An arginine on a helix of the CRISPR-associated endoribonuclease Cas2, from Thermoprotei, is the landmark of this site, offering an antibody both a positive charge and a long side chain to lie against. The site also includes further arginines, a hydrophobic patch and a short loop.

Target sequence: MVKIIVVFDVLEEYREVRDELRRYLKDRGGFFRQYSVYEVDLPEREVSSFLRGIHRIIRKGAGRVEVLFPCSRCYSGIVEFDTYDSFSESVL

Starting antibody Fv: VH: QVQLQETGGGLVQPGGSMKISCVTSGFNFGISLISWVRQSPGKGLEWVAEIRNYGSVTTTYYAPSVKGRFTVSRDDSQNMVYLQMNNLRAEDTGIYYCAQINLFLWAFDYWGQGTTVTVSS VL: DIVLTQTPLTLPVSPGQRATISCRASQSLNEEQAEYFNWYQQKPGQPPKLLVHAVSTLASGVPARFSGSGSGTDFTLTIHPVEPEDFATYYCQQLGSDSSTFGGGTKLEIK

This is the structural model for those sequences.
């Protein structure tokens, strides 16, 4: 399994392309990390097709996609500050 | 800026072994898709093997004609890709190219000059 | 496994004429597979050079006299007009998800 982090930004006039990219990531088991950031775990043989699909989608609009392949040490070293629990009744 | 250079070709007897090398520069070696493609007078271009790197994960693929006999590998510290060829046959004779898949084009846009492997009977 | 069959094997043309090179896939390529269909030019003593990627998109520095087209099983490289520097061997390719396949080549020769 290859761990993949996808970070994207698409110009508002191309929001349908952004929505298509988000659906594409979710259809492949993409996990929402935060706004415009998804985590995907894929078998190695599927990574080439995954990258081709991202490219096919993003080129229909104006934006940027960065795809990261963190090693286990780098991934385990992610520091997270999460305050949603402090505001869960008032934010949602 | 992308450069690839093959070395290590030569003459080898049938059933013998040989290791050829591809020195790479000018691209992110840690996120790379590099193939070995060979060429013979009778068959033209033939894809042989590929090594893919996605960060710390490495995956290899082989053509049916070489699977079990050839092994592709890499050395990150030297920016080198290798092809270990075992149990060589006359039909393995040819010019061996290393080539990089460009992720914007999804095509081989950079090729080495090739190294010649001759399996003489 | 996809097999690519190029025709003709040898294509004699005169400079200024149109050259048409065909590549047929052994099975129909869907839209995704076709986007990874490429053409290469090779001159003697040189490695292949990318001419066309994604069926019809010219690589950087390739003259407009080259064009690619096709879908399904049938793909075509067209050179019009043929120039003296275009006499070379041309290969089609399909870049698969875990492999790659080349056509057998078409040698463009002066008539």
């Amino acid at each position: 399994m290859v761990k993949i982090i996808v970070v994207f930004d698409v110009l508002e006039e191309y929001r349908e392309v952004r929505d298509e990219l988000r659906r594409y990531l979710k259809d492949r088991g993409g996990f929402f990390r935060q706004y415009s950031v998804y985590e995907v775990d894929l078998p190695e043989r599927e990574v080439s097709s995954f990258l081709r699909g991202i490219h096919r989608i993003i080129r229909k609009g104006a934006g940027r996609v960065e795809v990261l392949f963190p090693c286990s040490r780098c991934y385990s070293g992610i520091v997270e500050f999460d305050t949603y629990d402090s505001f869960s009744e008032s934010v949602l | 800026q992308v450069q690839l250079q093959e070395t290590g070709g030569g003459l080898v007897q049938p059933g013998g072994s040989m290791k050829i090398s591809c020195v790479t520069s000018g691209f992110n070696f840690g996120i790379s898709l590099i193939s070995w493609v060979r060429q013979s007078p009778g068959k033209g271009l033939e894809w042989v093997a590929e090594i893919r790197n996605y960060g710390s994960v490495t995956t290899t693929y082989y053509a049916p004609s070489v699977k079990g006999r050839f092994t592709v590998s890499r050395d990150d510290s030297q920016n080198m890709v290798y092809l270990q060829m075992n149990n060589l046959r006359a039909e393995d004779t040819g010019i061996y190219y290393c080539a990089q898949i460009n992720l914007f084009l999804w095509a081989f846009d950079y090729w080495g000059q090739g190294t010649t492997v001759t399996v003489s009977s | 496994d996809i097999v690519l069959t190029q025709t003709p094997l040898t294509l004699p043309v005169s400079p200024g004429q149109r050259a048409t090179i065909s590549c047929r896939a052994s099975q129909s390529l869907n839209e995704e597979q076709a986007e990874y269909f490429n053409w290469y030019q090779q001159k003697p003593g040189q490695p292949p050079k990318l001419l066309v990627h994604a069926v019809s998109t010219l690589a950087s520095g390739v003259p407009a006299r080259f064009s690619g087209s096709g879908s399904g099983t049938d793909f075509t490289l067209t050179i019009h007009p043929v120039e003296p520097e275009d006499f070379a061997t041309y290969y089609c390719q399909q870049l698969g998800s875990d492999s790659s396949t080349f056509g057998g080549g078409t040698k463009l020769e002066i008539k």

Every structure and binding outcome here is computed, with no experimental measurement behind it. Antibody residues carry H: or L: for the heavy or light chain and are numbered sequentially along each; target residues have no prefix.

At the start, H:Trp106 and L:Tyr36 rest against that arginine, Arg52, while CDR-H2 covers Val2, Val47, Phe69 and Cys71.

## Variant 1: H:Y54M and L:G96D

Together, H:Y54M and L:G96D are predicted to impair binding. H:Tyr54 in CDR-H2 lies against Val47 and Phe69, while L:Gly96 in CDR-L3 grazes Arg52. The variant cannot be placed reliably on the target, and either change could be responsible. The starting antibody remains the working design.

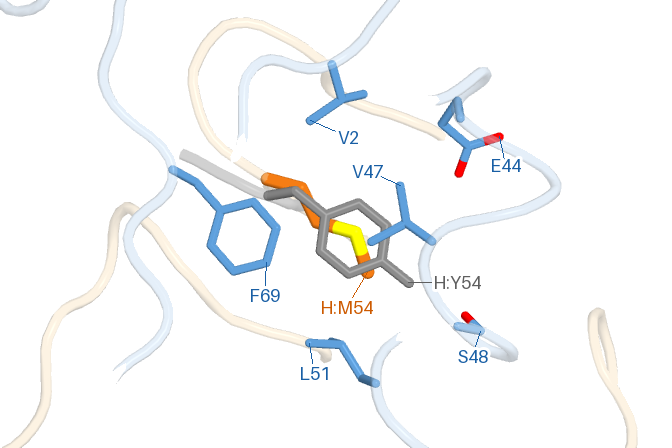
H:Y54M near Val47, Leu51 and Phe69, with the old side chain gray, the new one orange and target residues blue. Here and below, any dashes link polar atoms that lie close in one sampled model; the description keeps to bonds found in a majority of the models.

## Variant 2: H:Y54F

H:Y54F leaves predicted affinity about the same. Phenylalanine keeps Val47 and Phe69 and adds Leu51, although H:Ser56 loses touch with Cys71. The hydroxyl therefore seems dispensable on this hydrophobic patch. The working design keeps tyrosine.

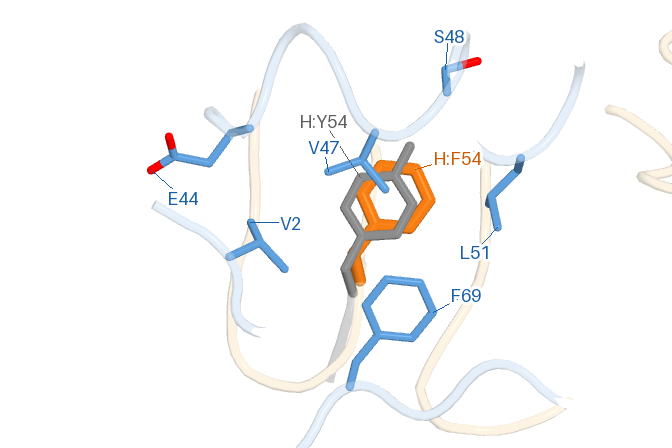
H:Y54F beside Val47, Leu51 and Phe69.

## Variant 3: H:S56W

The predicted effect of H:S56W, in CDR-H2, is roughly neutral. Serine touches Cys71; tryptophan lies against both Pro70 and Cys71 and hydrogen-bonds to the Pro70 backbone. There appears to be room for bulk, but the extra contact brings no clear gain, and the change is dropped.

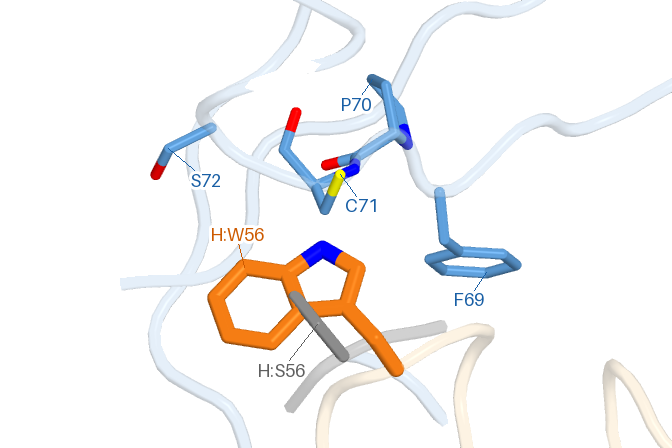
H:S56W beside Pro70, Cys71 and Ser72.

## Variant 4: H:I31D and L:E35I

Pairing H:I31D with L:E35I makes little difference in silico. In CDR-H1, aspartate gives up isoleucine's contact with Phe69. In CDR-L1, isoleucine trades glutamate's salt bridges to Arg56 and Arg59 for packing against Arg56. Elsewhere, H:Thr59 leaves Glu44, but L:Glu32 pairs with Arg56 and H:Trp106 reaches His55, which may compensate. Neither change is kept.

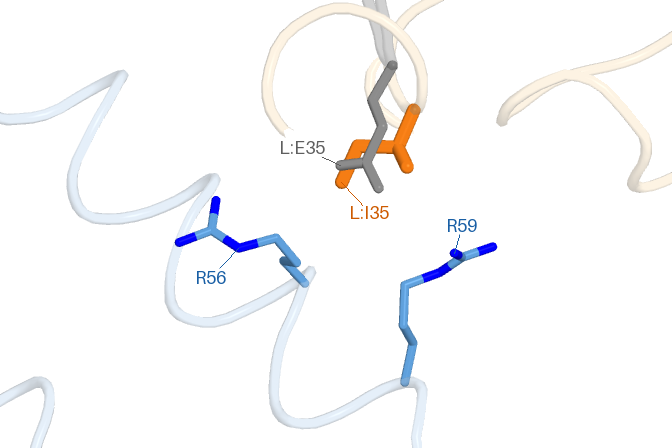
L:E35I with Arg56 and Arg59.

## Variant 5: H:Y54L and H:W106H

With H:Y54L and H:W106H, predicted affinity is lower. Both changes shrink aromatic residues: H:Tyr54 on Val47 and Phe69, and H:Trp106, in CDR-H3, on Leu51 and Arg52. Lost hydrophobic coverage is a plausible cause, but no dependable complex emerges to confirm it. The pair is discarded.

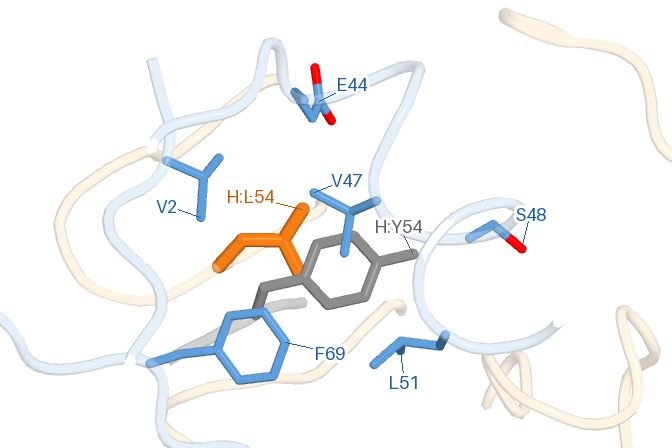
H:Y54L among Val2, Val47 and Phe69.

## Variant 6: H:L103R

The CDR-H3 change H:L103R underperforms in silico and is set aside. The leucine has no stable target contact and the variant's binding position is uncertain, so contacts do not explain the result. Added positive charge may be unwelcome near an arginine-rich helix.

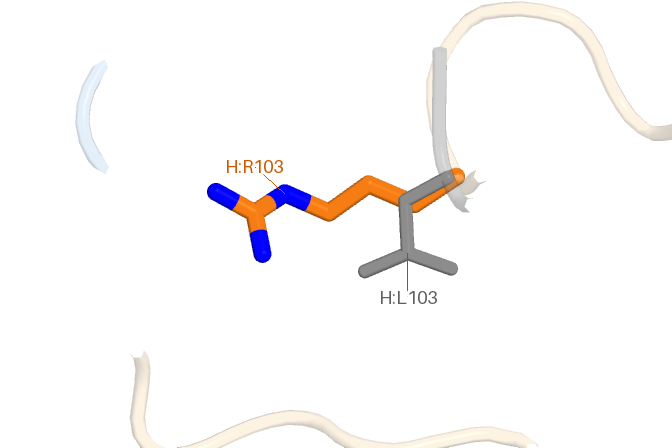
H:L103R, with no target residue close enough to draw.

## Variant 7: H:G55L and L:E35S

Combining H:G55L and L:E35S has a negative predicted effect. H:Gly55 in CDR-H2 only brushes Phe69, whereas L:Glu35 pairs with Arg56 and Arg59. Leucine might crowd the loop and serine cannot form salt bridges, but without a trustworthy structure these explanations remain guesses. The working design stands.

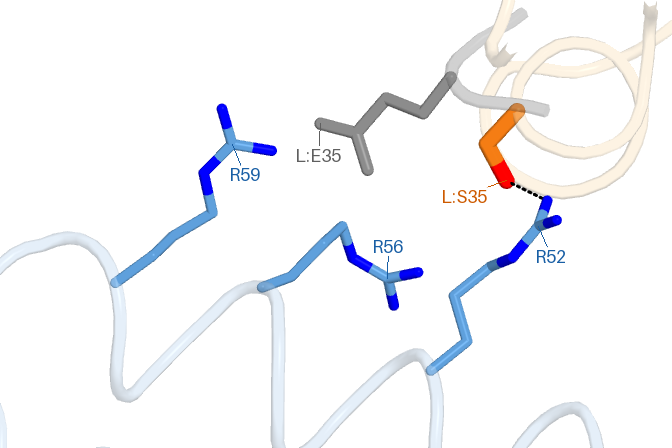
L:E35S near Arg52, Arg56 and Arg59.

## Variant 8: H:G55D

Predicted binding is essentially unchanged by H:G55D. Where glycine skims Phe69, aspartate rests against it and hydrogen-bonds to the Cys71 backbone. The cost of stripping water from a carboxylate may cancel the benefit. Aspartate is not adopted.

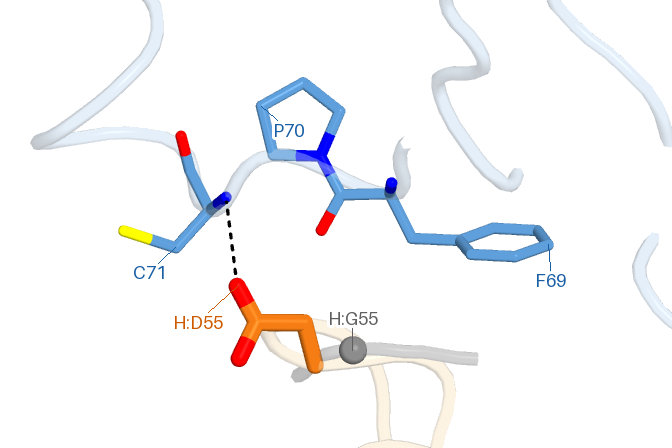
H:G55D beside Phe69, Pro70 and Cys71.

## Variant 9: H:Y54M and L:G96T

H:Y54M, now with L:G96T, is predicted to impair binding and is not retained. The ring on Val47 and Phe69 goes, the glycine near Arg52 gains a side chain, and no convincing arrangement results. Methionine is shared with variant 1, but so is the loss of glycine, so the cause stays unresolved.

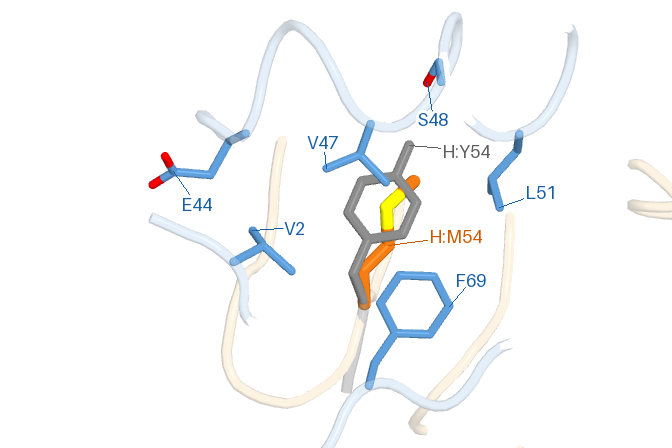
H:Y54M near Val47, Leu51 and Phe69.

## Variant 10: H:Y54P

H:Y54P alone lowers predicted affinity, so tyrosine stays. The new contacts cannot be modelled reliably. Proline probably fails to cover Val47 and Phe69 as an aromatic ring does, and its constrained backbone may also distort CDR-H2.

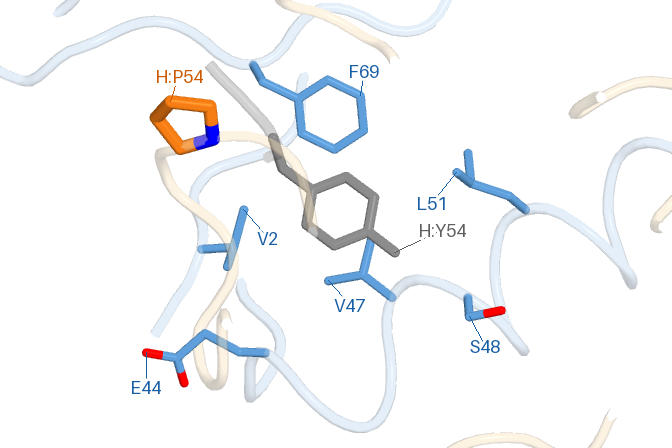
H:Y54P laid onto the earlier design's pose, near Val47 and Phe69.

## Variant 11: H:W106N

For H:W106N, the predicted effect is negative, and the change is rejected. The variant has no well-defined placement, but a small polar amide presumably cannot replace a broad indole against Leu51 and Arg52. Unlike variant 5, this one isolates the tryptophan's importance.

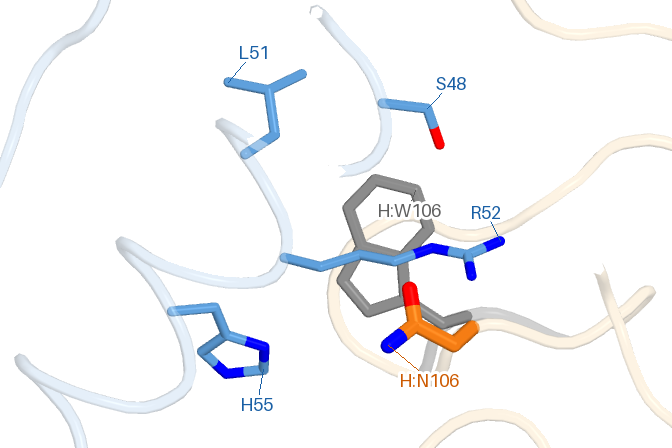
H:W106N laid onto the earlier design's pose, near Leu51 and Arg52.

## Variant 12: H:S56D

H:S56D is predicted to improve binding. Aspartate preserves serine's contact with Cys71 and adds hydrogen bonds to the backbone and side chain of Ser72, while H:Tyr54 extends to Val2. A carboxylate accepts hydrogen bonds well, and engaging Ser72 seems more useful than tryptophan's reach toward Pro70. This becomes the working design.

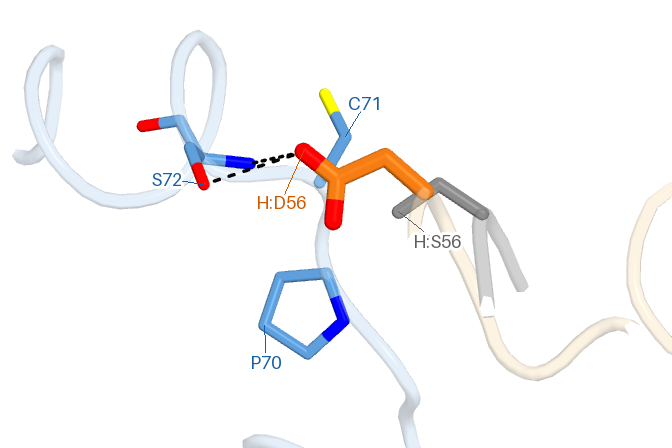
H:S56D beside Pro70, Cys71 and Ser72.

## Variant 13: H:G55S

With H:G55S added, the antibody outperforms the working design in silico, and the change is kept. In place of glycine's glancing contact with Phe69, serine touches Cys71 and hydrogen-bonds to its backbone. L:Tyr36 also gains a bond to the Ser49 backbone. Aspartate bonds to Cys71 too, without benefit, so a small uncharged group may suit better, although the neighbouring H:Asp56 is also new since that comparison.

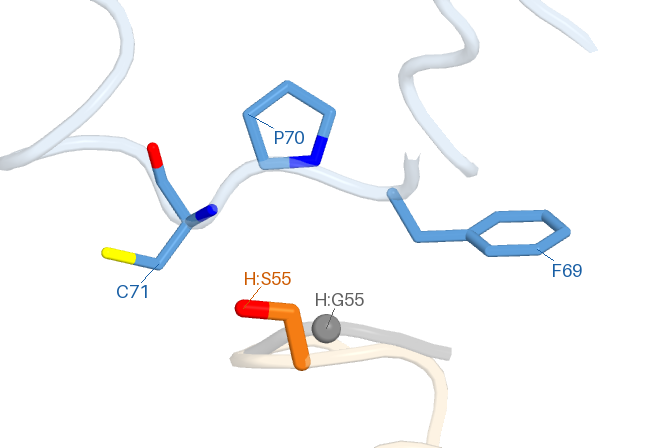
H:G55S beside Phe69, Pro70 and Cys71.

## Variant 14: H:F104I and L:S97P

Predicted affinity is higher with H:F104I and L:S97P, and both carry forward. In CDR-H3, phenylalanine grazes Arg52, and isoleucine grazes Arg52 and His55. In CDR-L3, serine and proline alike hardly reach Arg45. Such faint contacts do not explain the gain; either change might act through loop shape.

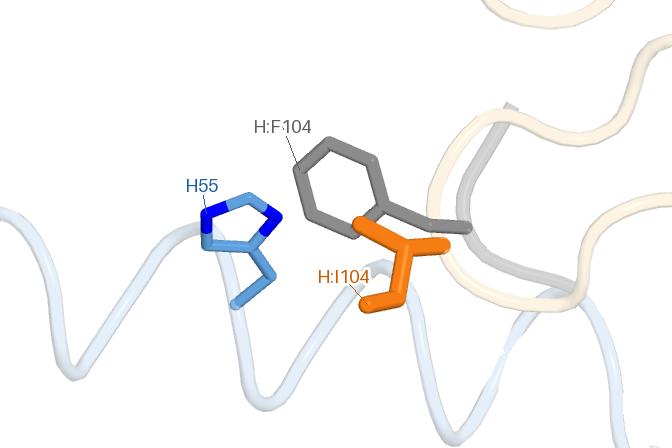
H:F104I near His55.

## Variant 15: L:Y36T

L:Y36T, in CDR-L1, has a positive predicted effect and joins the working design. Tyrosine by now hydrogen-bonds to Ser48 and Ser49 and lies against Ser48 and Arg52; threonine retains only the Arg52 packing. The bond from H:Ser55 to Cys71 also disappears, as do those from the H:Leu105 and L:Glu35 backbones to Arg52. The contacts offer no explanation, a reminder that more hydrogen bonds need not mean higher predicted affinity.

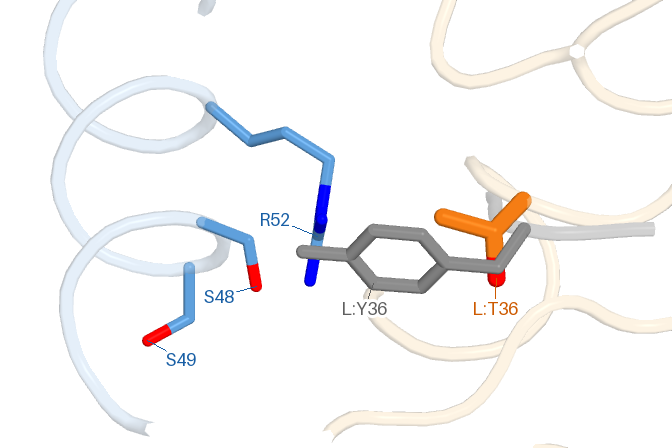
L:Y36T with Ser48, Ser49 and Arg52.

## Variant 16: H:I31M and L:D98W

H:I31M with L:D98W is predicted to impair binding severely, and neither is kept. Methionine maintains isoleucine's contact with Phe69, and H:Ser55 regains its bond to Cys71. In CDR-L3, however, tryptophan merely leans on Arg45, where aspartate forms a salt bridge. That lost charge pair is the likelier cause, though no variant isolates it.

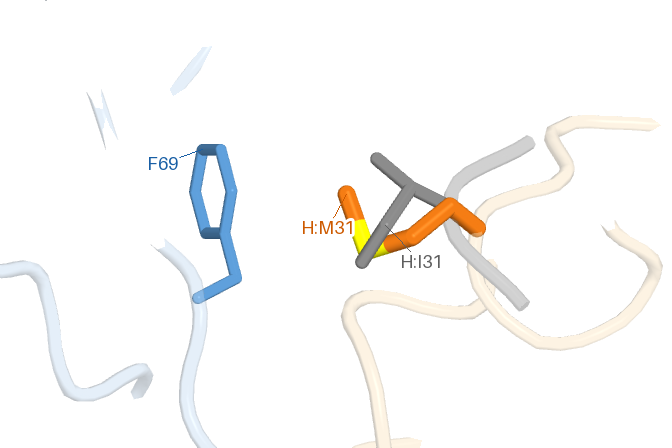
H:I31M beside Phe69.

## Variant 17: H:D56Y and H:W106S

Predicted affinity is far lower after H:D56Y and H:W106S. Tyrosine lies against Pro70 and Cys71 but forfeits the Ser72 hydrogen bonds. Serine touches and hydrogen-bonds to Arg52, yet abandons tryptophan's contacts with Ser48 and Leu51. Although H:Ile104 settles against His55, H:Tyr54 loses Val2, H:Ser55 loses Cys71 and L:Thr36 loses Arg52. Both changes plausibly contribute, and both are dropped.

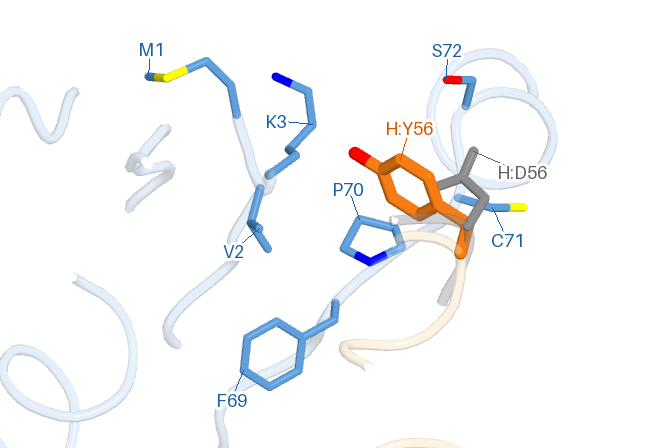
H:D56Y near Val2, Pro70, Cys71 and Ser72.

## Variant 18: H:S55G and L:T36D

The combination of H:S55G and L:T36D underperforms by a wide margin in silico. H:Ser55 at this stage bonds to the Phe69 backbone and touches Cys71, whereas glycine only skims that loop. L:Asp36 turns threonine's packing into a salt bridge with Arg52, but L:Glu35 loses its own, suggesting competition between the carboxylates. H:Trp106 also leaves Leu51, while H:Leu103 meets Leu51 and L:Pro97 meets Arg45. The effects cannot be separated, and neither change is kept.

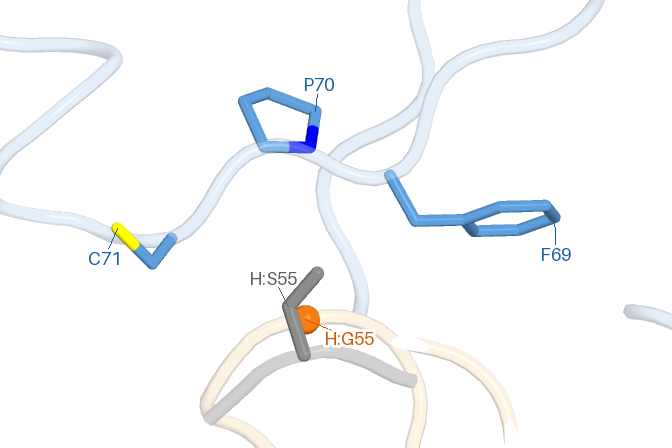
H:S55G beside Phe69, Pro70 and Cys71.

## The final design

The best design overall is variant 15, carrying H:G55S, H:S56D, H:F104I, L:Y36T and L:S97P. Its predicted affinity is far higher than the starting antibody's, and its interface is modelled with confidence.

Final sequence: VH: QVQLQETGGGLVQPGGSMKISCVTSGFNFGISLISWVRQSPGKGLEWVAEIRNYSDVTTTYYAPSVKGRFTVSRDDSQNMVYLQMNNLRAEDTGIYYCAQINLILWAFDYWGQGTTVTVSS VL: DIVLTQTPLTLPVSPGQRATISCRASQSLNEEQAETFNWYQQKPGQPPKLLVHAVSTLASGVPARFSGSGSGTDFTLTIHPVEPEDFATYYCQQLGPDSSTFGGGTKLEIK

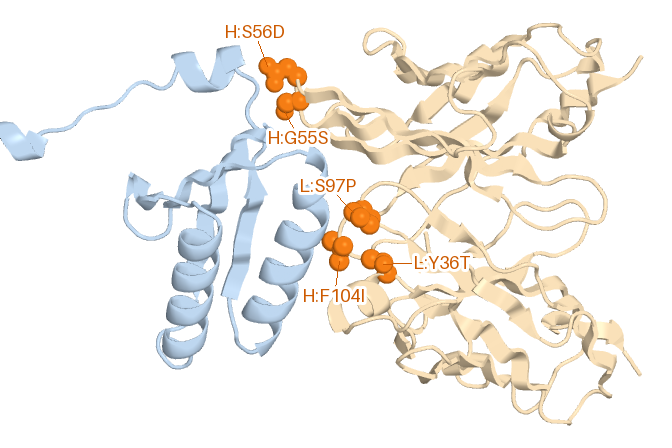
The final complex, with the target pale blue, the antibody pale orange and side chains that differ from the start as orange spheres.

## What this target wants

The predictions favor aromatic anchors: tyrosine or phenylalanine at H:54 over Val47 and Phe69, and tryptophan at H:106 across Leu51 and Arg52. Along the target loop they favor compact polar residues, with H:Ser55 beside Phe69 and Cys71, and H:Asp56 bonding to Ser72. At L:36, threonine is preferred to tyrosine.

Complementary charges complete the modelled interface, though their individual contributions are untested. L:Glu35 pairs with Arg52 and Arg56, L:Asp98 with Arg45, and the antibody's own H:Arg52 with Glu44, which the framework residue H:Tyr61 also hydrogen-bonds.

The predictions argue against removing either aromatic anchor or placing arginine at H:103. More tentatively, because the evidence comes from paired changes, they discourage replacing L:Gly96 or L:Asp98, or adding another carboxylate at L:36.